The target was a PadR family transcriptional regulator from a Gemmatimonadota bacterium.

Target sequence: MAEPVELVPGTLDMLILKAVAGEALHGFGIARWIESVTGDRLSVEEGALYPALHRMEAKGWLASEWQRSNRGRRARFYRITEEGRRELAARRVRWEGSVWAVDRILDAGE

Starting antibody Fv, numbered sequentially along each chain: VH: QVQLVESGAEVKKPGSSVKVSCKASGGSFNSGTISWVRQAPGRGLEWMGRFRPRLDITNYAQNFPGRVTITADKSTSTVYMELRSLTSDDTAVYYCARFDMTTLDFVWGQGTMVTVSS VL: AIRMTQSPSTLSASVGDRVTITCRASQTIYSALAWYQQKPGKAPKLLIYDAGTLQSGVPSRFSGSGSGTEFTLTISSLQPDDFATYYCQQFISPNSYTFGQGTRLEIK

This is the structural model for those sequences.
Amino acid sequence: MAEPVELVPGTLDMLILKAVAGEALHGFGIARWIESVTGDRLSVEEGALYPALHRMEAKGWLASEWQRSNRGRRARFYRITEEGRRELAARRVRWEGSVWAVDRILDAGE
Amino acid sequence: QVQLVESGAEVKKPGSSVKVSCKASGGSFNSGTISWVRQAPGRGLEWMGRFRPRLDITNYAQNFPGRVTITADKSTSTVYMELRSLTSDDTAVYYCARFDMTTLDFVWGQGTMVTVSS
Amino acid sequence: AIRMTQSPSTLSASVGDRVTITCRASQTIYSALAWYQQKPGKAPKLLIYDAGTLQSGVPSRFSGSGSGTEFTLTISSLQPDDFATYYCQQFISPNSYTFGQGTRLEIK
């Protein structure tokens, strides 16, 4: 029932944007959020996460700042920017279109 | 507070294997990542591999090809590292270390001395 | 595997000095870098992770900086307890969490 799912190439940025849309999270918190929401069916490793965070901050979709975590430690937290919110919305529309197209094909004929 | 307790020192002959245990107590076993790190006398630290209990994922350093196996018993919160085909170059202290991805805590075991001599 | 090179290999300094230890990665590791302190006969101790985040209980005289391939550990005013060996480690690739070779910080 809870089988692992491969991350669809090109979707990680959208998932990160969604993870931080409600509140700022540190990098491991983003990974844990994605894993938790999907019942551990998706996993996000450092080798994918760190490059994505770096690229997305450079594009202005995320901003980072040092904050104290729940345990009182300082950690780098990422928050979504207004540009990030627009990008999330645009990516959701493209994703929905892609899902519609694939489903249309899969439902065609036998 | 998480603590890691490793098995006792061992003396081994070349060509044999060793299996070191690392028991975690005081915390959620599944929220951490357990790594194995060794240190030869007077030398630096060398990463050997890691285990992620939550996802049941194991990764190995490439400089131990086919020689290291990391396993776990979740019912006892114990991780094992087995090193095969021992040589005298494998004489070292073997540490386990645990990073908690939720709390960001990091702890080390006390180290296990493994001596390989003919 | 990603090579981590520390400099200097040995550093002599006096109490009160500001010291800096450098760690260079053979390819970008972004900010996925940790610093450890180790005293003889003891397990290492994590000081800093994620390049600049101090572990709980680590004195504020320690700081880390850098990203990409170049990183520094700085001790702003050296204390007697700080004489030890220091290691960096990258954790960007799960098959290659390599350590630097170490920097031994000695009393002058």

Nothing was measured in the laboratory: all structures and outcomes were computed predictions.

The first step combined heavy-chain L55V in CDR-H2 with light-chain G52M in CDR-L2. The leucine had rested against target D40, and the glycine had grazed target W66. The predicted interaction was essentially unaffected, so the starting design remained the template, the best design so far. The valine met target S43 and the methionine lay against W66, but contacts with target R73 were lost elsewhere, perhaps offsetting any gain.

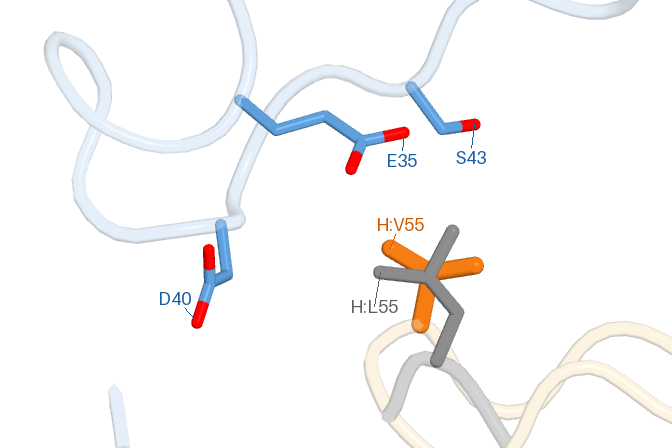
Heavy-chain L55V near target E35, D40 and S43, with the old side chain gray, the new one orange and target residues blue. Here and below, any dashes link polar atoms that lie close in one sampled model; a bond that most other predictions lack is treated as absent in the text.

Next came heavy-chain M101V in CDR-H3 and light-chain Y30F in CDR-L1. The methionine had touched target F28 and R32, while the tyrosine had covered Y50, P51 and H54 on a target helix. The binder was predicted to grip about as firmly as the template, which was retained. Phenylalanine kept the tyrosine's contacts, suggesting that the hydroxyl was dispensable. The shorter valine scarcely reached F28 and R32, at no evident cost.

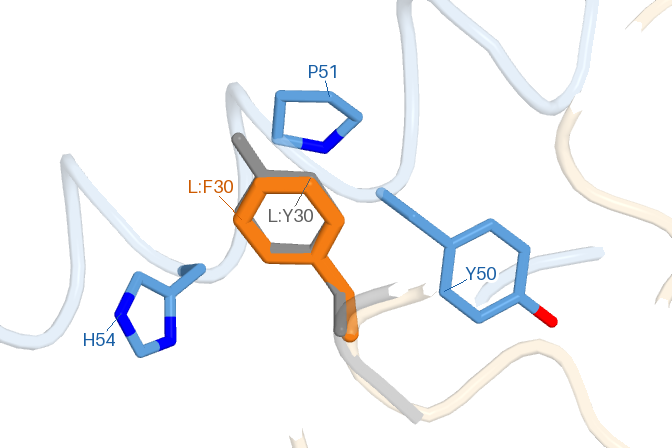
Light-chain Y30F beside target Y50, P51 and H54.

Heavy-chain L104G was then paired with light-chain Y30I. The CDR-H3 leucine had contacted target H26 and R73 and hydrogen-bonded to R73 through its backbone, and the tyrosine still covered its helical patch. The variant was dropped, with far worse predicted binding. It could not be placed reliably on the target, so its contacts were unknown. Losing the leucine side chain, loosening the loop with glycine or removing the aromatic ring could each have been responsible.

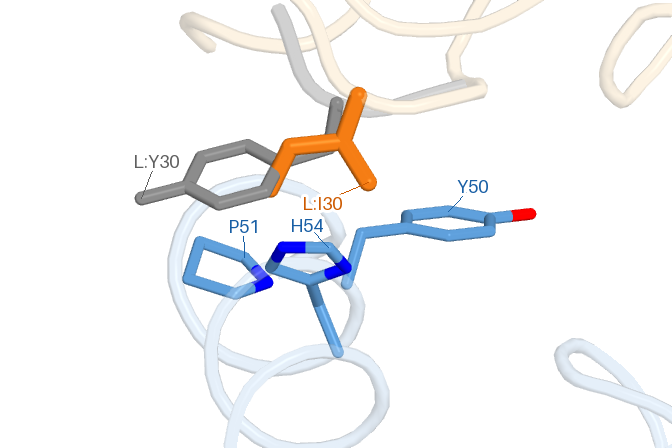
Light-chain Y30I with target Y50, P51 and H54.

The following step introduced light-chain S31R in CDR-L1 and T53S in CDR-L2. The serine had only brushed target Y50, and the threonine had sat against target A75. Carrying both swaps, the binder was predicted to bind better, and it became the template. The arginine lay along target R76 and hydrogen-bonded to target Y78, while the new serine met target W66. The arginine's reach to these strand residues may have outweighed the repulsion between like charges, although neither swap was tested alone.

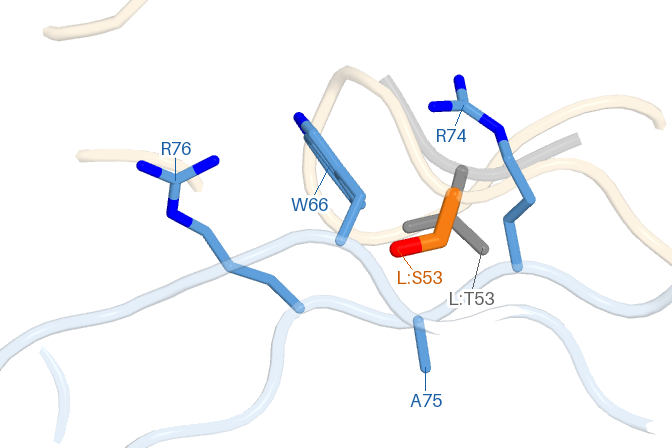
Light-chain T53S among target W66, R74, A75 and R76.

Light-chain L54D in CDR-L2 and I92L in CDR-L3 followed. The leucine had skimmed target R73 and R74, whereas the isoleucine had touched target G47 and Y50 and shared a backbone hydrogen bond with G47. The pair strengthened predicted binding and was carried forward. Leucine at 92 preserved the isoleucine's contacts. The aspartate formed a salt bridge with target R68 and lay against R74, hydrogen-bonding to its backbone. An acid suited this arginine-rich surface, but its contribution could not be separated from its partner's.

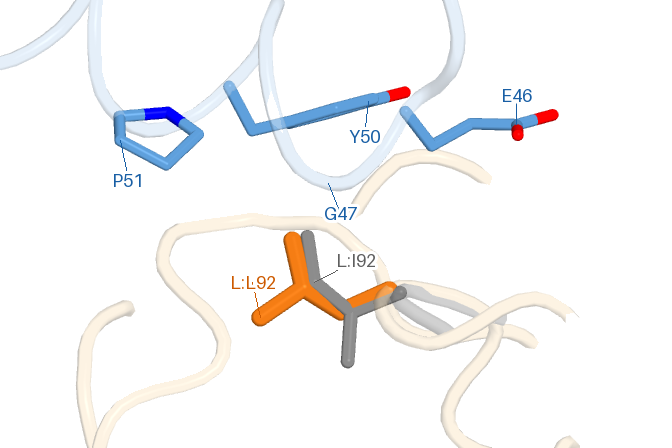
Light-chain I92L near target E46, G47, Y50 and P51.

The next swaps were light-chain Y49R in the framework and P94L in CDR-L3. The tyrosine had leaned on target F28, and the proline had lightly touched target E45. Predicted binding fell far below that of the template, and both were discarded. The arginine still met F28 and the leucine settled against E45, but a backbone hydrogen bond from light-chain G52 to target R74 disappeared. Placing a positive charge near the target's arginines, or removing a proline that shaped the loop, might explain the loss.

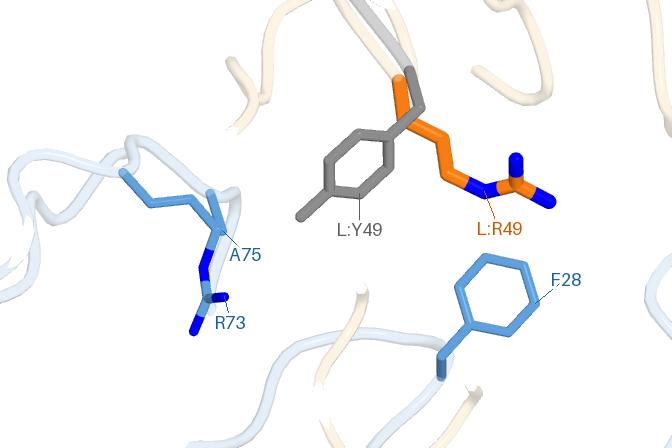
Light-chain Y49R near target F28, R73 and A75.

Heavy-chain D105Y in CDR-H3 was combined with light-chain S56K in CDR-L2. The aspartate had formed a salt bridge with target R73, which the serine had barely reached. The modelled interaction suffered, and the template stood. The tyrosine found no stable partner, while the lysine lay against R73. Both swaps made the binder more positive beside an arginine, a plausible source of the decline.

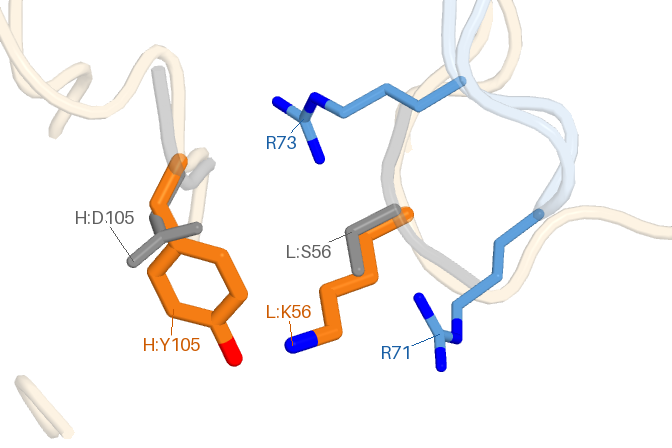
Light-chain S56K and heavy-chain D105Y near target R71 and R73.

Heavy-chain L55Q, made alone, replaced the leucine resting on target D40. It yielded a binder predicted to grip more firmly, and this became the template. The glutamine contacted target S43, heavy-chain R50 gained a salt bridge with target E45, and heavy-chain R52 no longer sat close to the like-charged target R32. Valine had also reached S43 without a net gain, so the benefit more likely came from a polar side chain beside this acidic loop and the accompanying changes in charge pairing.

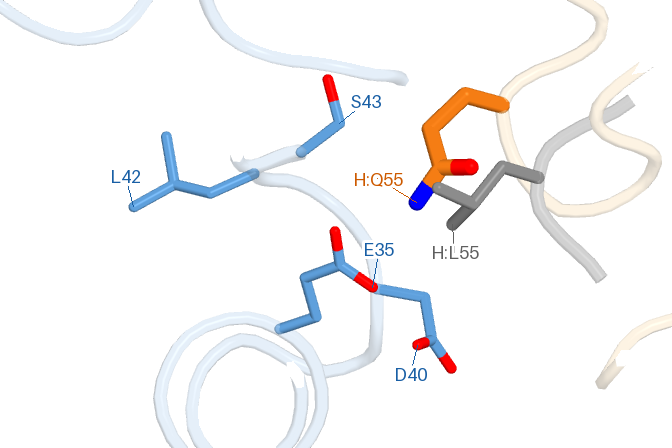
Heavy-chain L55Q beside target E35, D40, L42 and S43.

The next step joined heavy-chain M101E to light-chain D54W. The methionine had touched target R32, and the aspartate had engaged target R68, R73 and the R74 backbone. The variant showed neither gain nor loss in predicted binding and was not adopted. The glutamate merely grazed target F28. Tryptophan gave up the R68 salt bridge but lay against R73 and R74 and kept the bond between backbones. Its broad ring may have compensated for the missing charge.

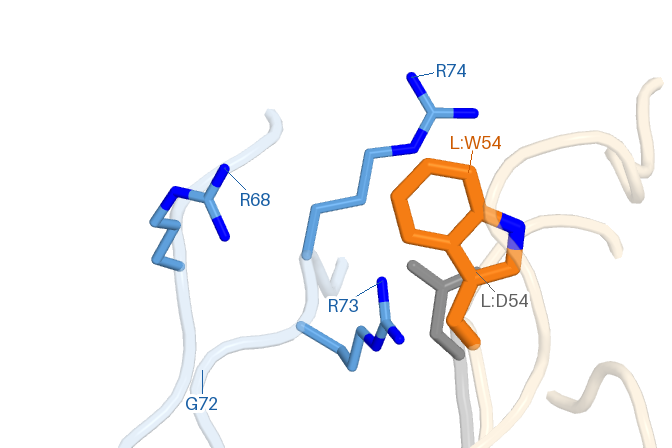
Light-chain D54W with target R68, G72, R73 and R74.

Light-chain F91W enlarged a CDR-L3 ring that had contacted target F28, E46 and Y50. With this swap, the binder was expected to bind much like the template, which stayed in place. The tryptophan retained only F28, suggesting that an aromatic contact there was sufficient at this position.

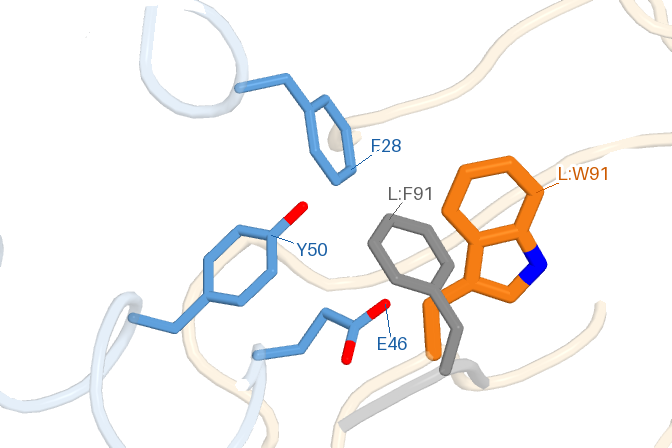
Light-chain F91W near target F28, E46 and Y50.

Heavy-chain F99E replaced a CDR-H3 ring that also sat against target F28. The swap greatly weakened predicted binding and was rejected. The glutamate made no lasting contact, heavy-chain L104 lost target H26 and F28, and heavy-chain M101 lost target R32. The phenylalanine had probably supported a hydrophobic cluster around F28, where a charge was poorly accommodated.

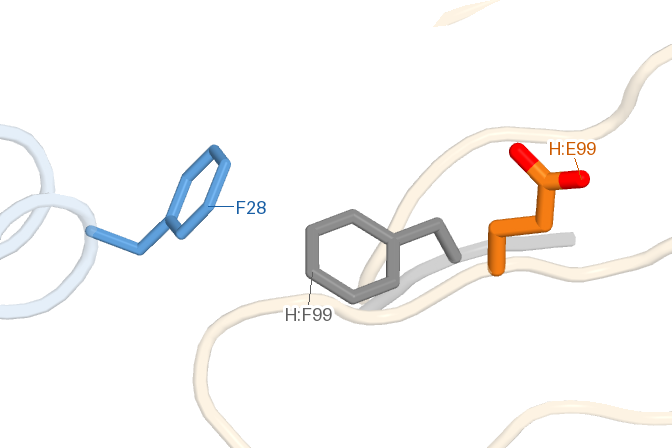
Heavy-chain F99E beside target F28.

Light-chain R31N and D54L then altered two earlier substitutions. The arginine had engaged target R76 and Y78, and the aspartate target R68, R73 and R74. Computed binding went down relative to the template, which was kept. The asparagine touched target Y50 instead, and the restored leucine held only the backbone bond to R74. Weaker attachment to the target's strands was the likely cause, though it could not be assigned to either swap.

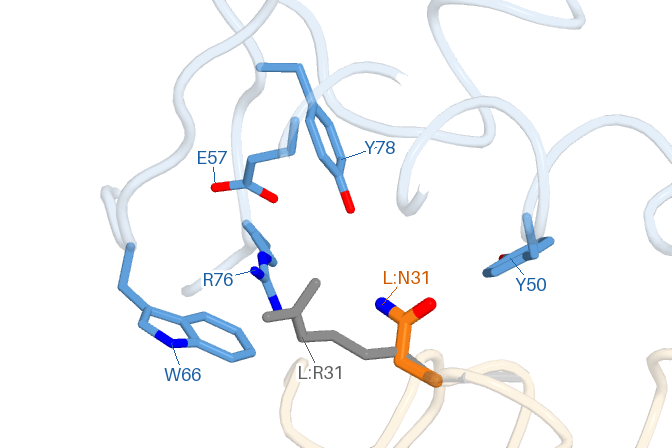
Light-chain R31N near target Y50, E57, W66, R76 and Y78.

Light-chain D50Y and G52S were made together in CDR-L2. The aspartate had touched target F28 and Y50 and hydrogen-bonded to the latter, while the glycine's backbone had bonded to target R74. The predicted interaction suffered severely, and the variant was set aside. No dependable binding arrangement emerged. Since methionine had been tolerated at 52 in an earlier template, the bulky replacement for the aspartate was the likelier cause, although this was not isolated.

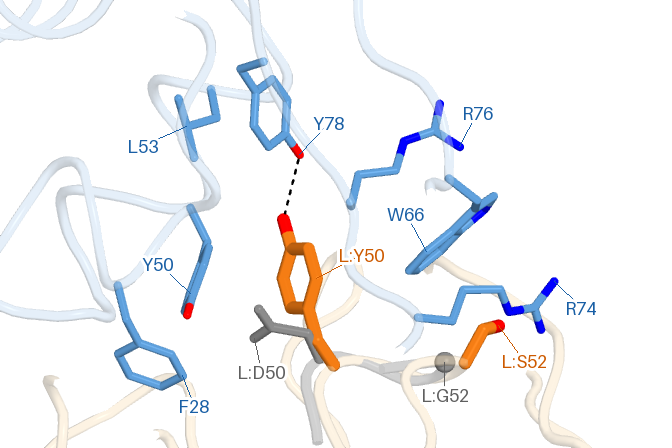
Light-chain D50Y and G52S among target F28, Y50, L53, W66, R74, R76 and Y78.

Heavy-chain T103E in CDR-H3 was paired with light-chain S53I. The threonine had brushed target R73, and the serine now rested on target A75. The resulting binder was predicted to grip less firmly than the template and was not kept. The glutamate formed a salt bridge with target R71, and the isoleucine contacted target W66, R74 and A75. However, light-chain D54 traded its R68 bridge and its bonds to the R74 backbone for a salt bridge with R74. The added contacts may have come at the cost of displacing CDR-L2.

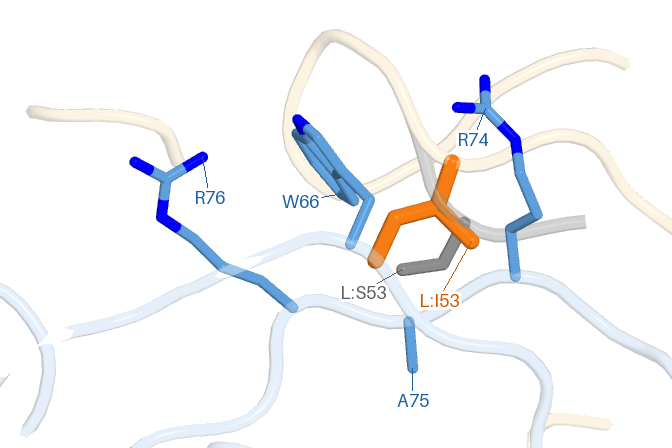
Light-chain S53I beside target W66, R74, A75 and R76.

Heavy-chain S28T changed a CDR-H1 residue that had no persistent contact with the target. The variant brought no predicted gain or loss, leaving the template as it was. The threonine likewise stayed clear of the target, which probably explained the indifference.

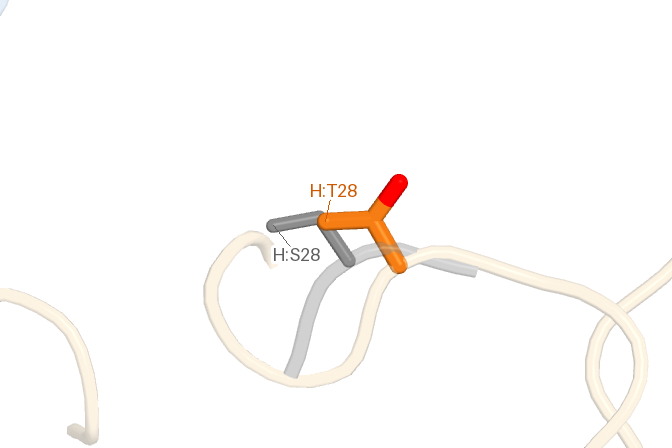
Heavy-chain S28T, with no target residue close enough to be drawn.

Light-chain L92V shortened the side chain that touched target G47 and Y50. Carrying it, the binder was predicted to bind worse than the template, and the swap was discarded. Valine kept its contact and backbone bond with G47 but lost Y50, and light-chain R31 no longer lay against target R76. Both leucine and isoleucine had reached Y50, so valine was probably too short.

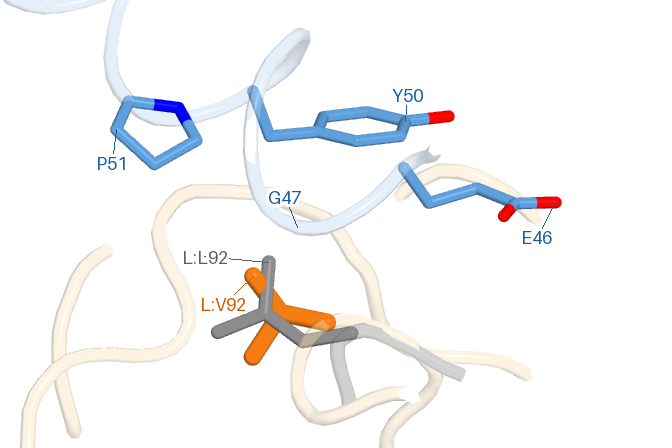
Light-chain L92V near target E46, G47, Y50 and P51.

The best design overall carried heavy-chain L55Q and light-chain S31R, T53S, L54D and I92L. It was predicted to bind far better than the starting antibody, with a confidently modelled interface.

Its sequence was: VH: QVQLVESGAEVKKPGSSVKVSCKASGGSFNSGTISWVRQAPGRGLEWMGRFRPRQDITNYAQNFPGRVTITADKSTSTVYMELRSLTSDDTAVYYCARFDMTTLDFVWGQGTMVTVSS VL: AIRMTQSPSTLSASVGDRVTITCRASQTIYRALAWYQQKPGKAPKLLIYDAGSDQSGVPSRFSGSGSGTEFTLTISSLQPDDFATYYCQQFLSPNSYTFGQGTRLEIK

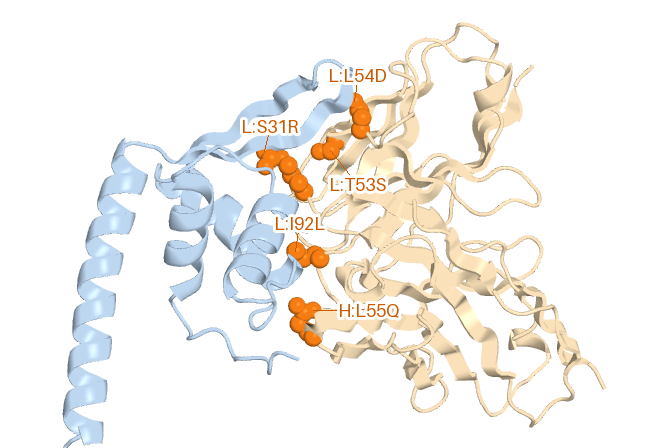
The whole final complex, with the target pale blue, the binder pale orange and side chains differing from the start as orange spheres.

Overall, the predictions favored hydrophobic cover for target F28 and Y50. Around F28, this meant phenylalanine at heavy-chain 99, supported by heavy-chain L104 and aromatic rings at light-chain 49 and 91. Around Y50, it meant an aromatic ring at light-chain 30, the hydrogen-bonding light-chain D50 and a side chain of leucine's reach at light-chain 92. The target's basic strands were best met by light-chain R31, a small residue at light-chain 53, and aspartate or tryptophan at light-chain 54 with its backbone bonded to target R74. Target E35, D40, E45 and E46 paired with the CDR-H2 arginines, beside which the polar heavy-chain Q55 was preferred. The predictions argued against a charge at heavy-chain 99 and valine at light-chain 92. Less certainly, because the swaps came in pairs, they also disfavored added positive charge near target R73, extra bulk at light-chain 50 or 53, and stripping away heavy-chain L104 or the ring at light-chain 30.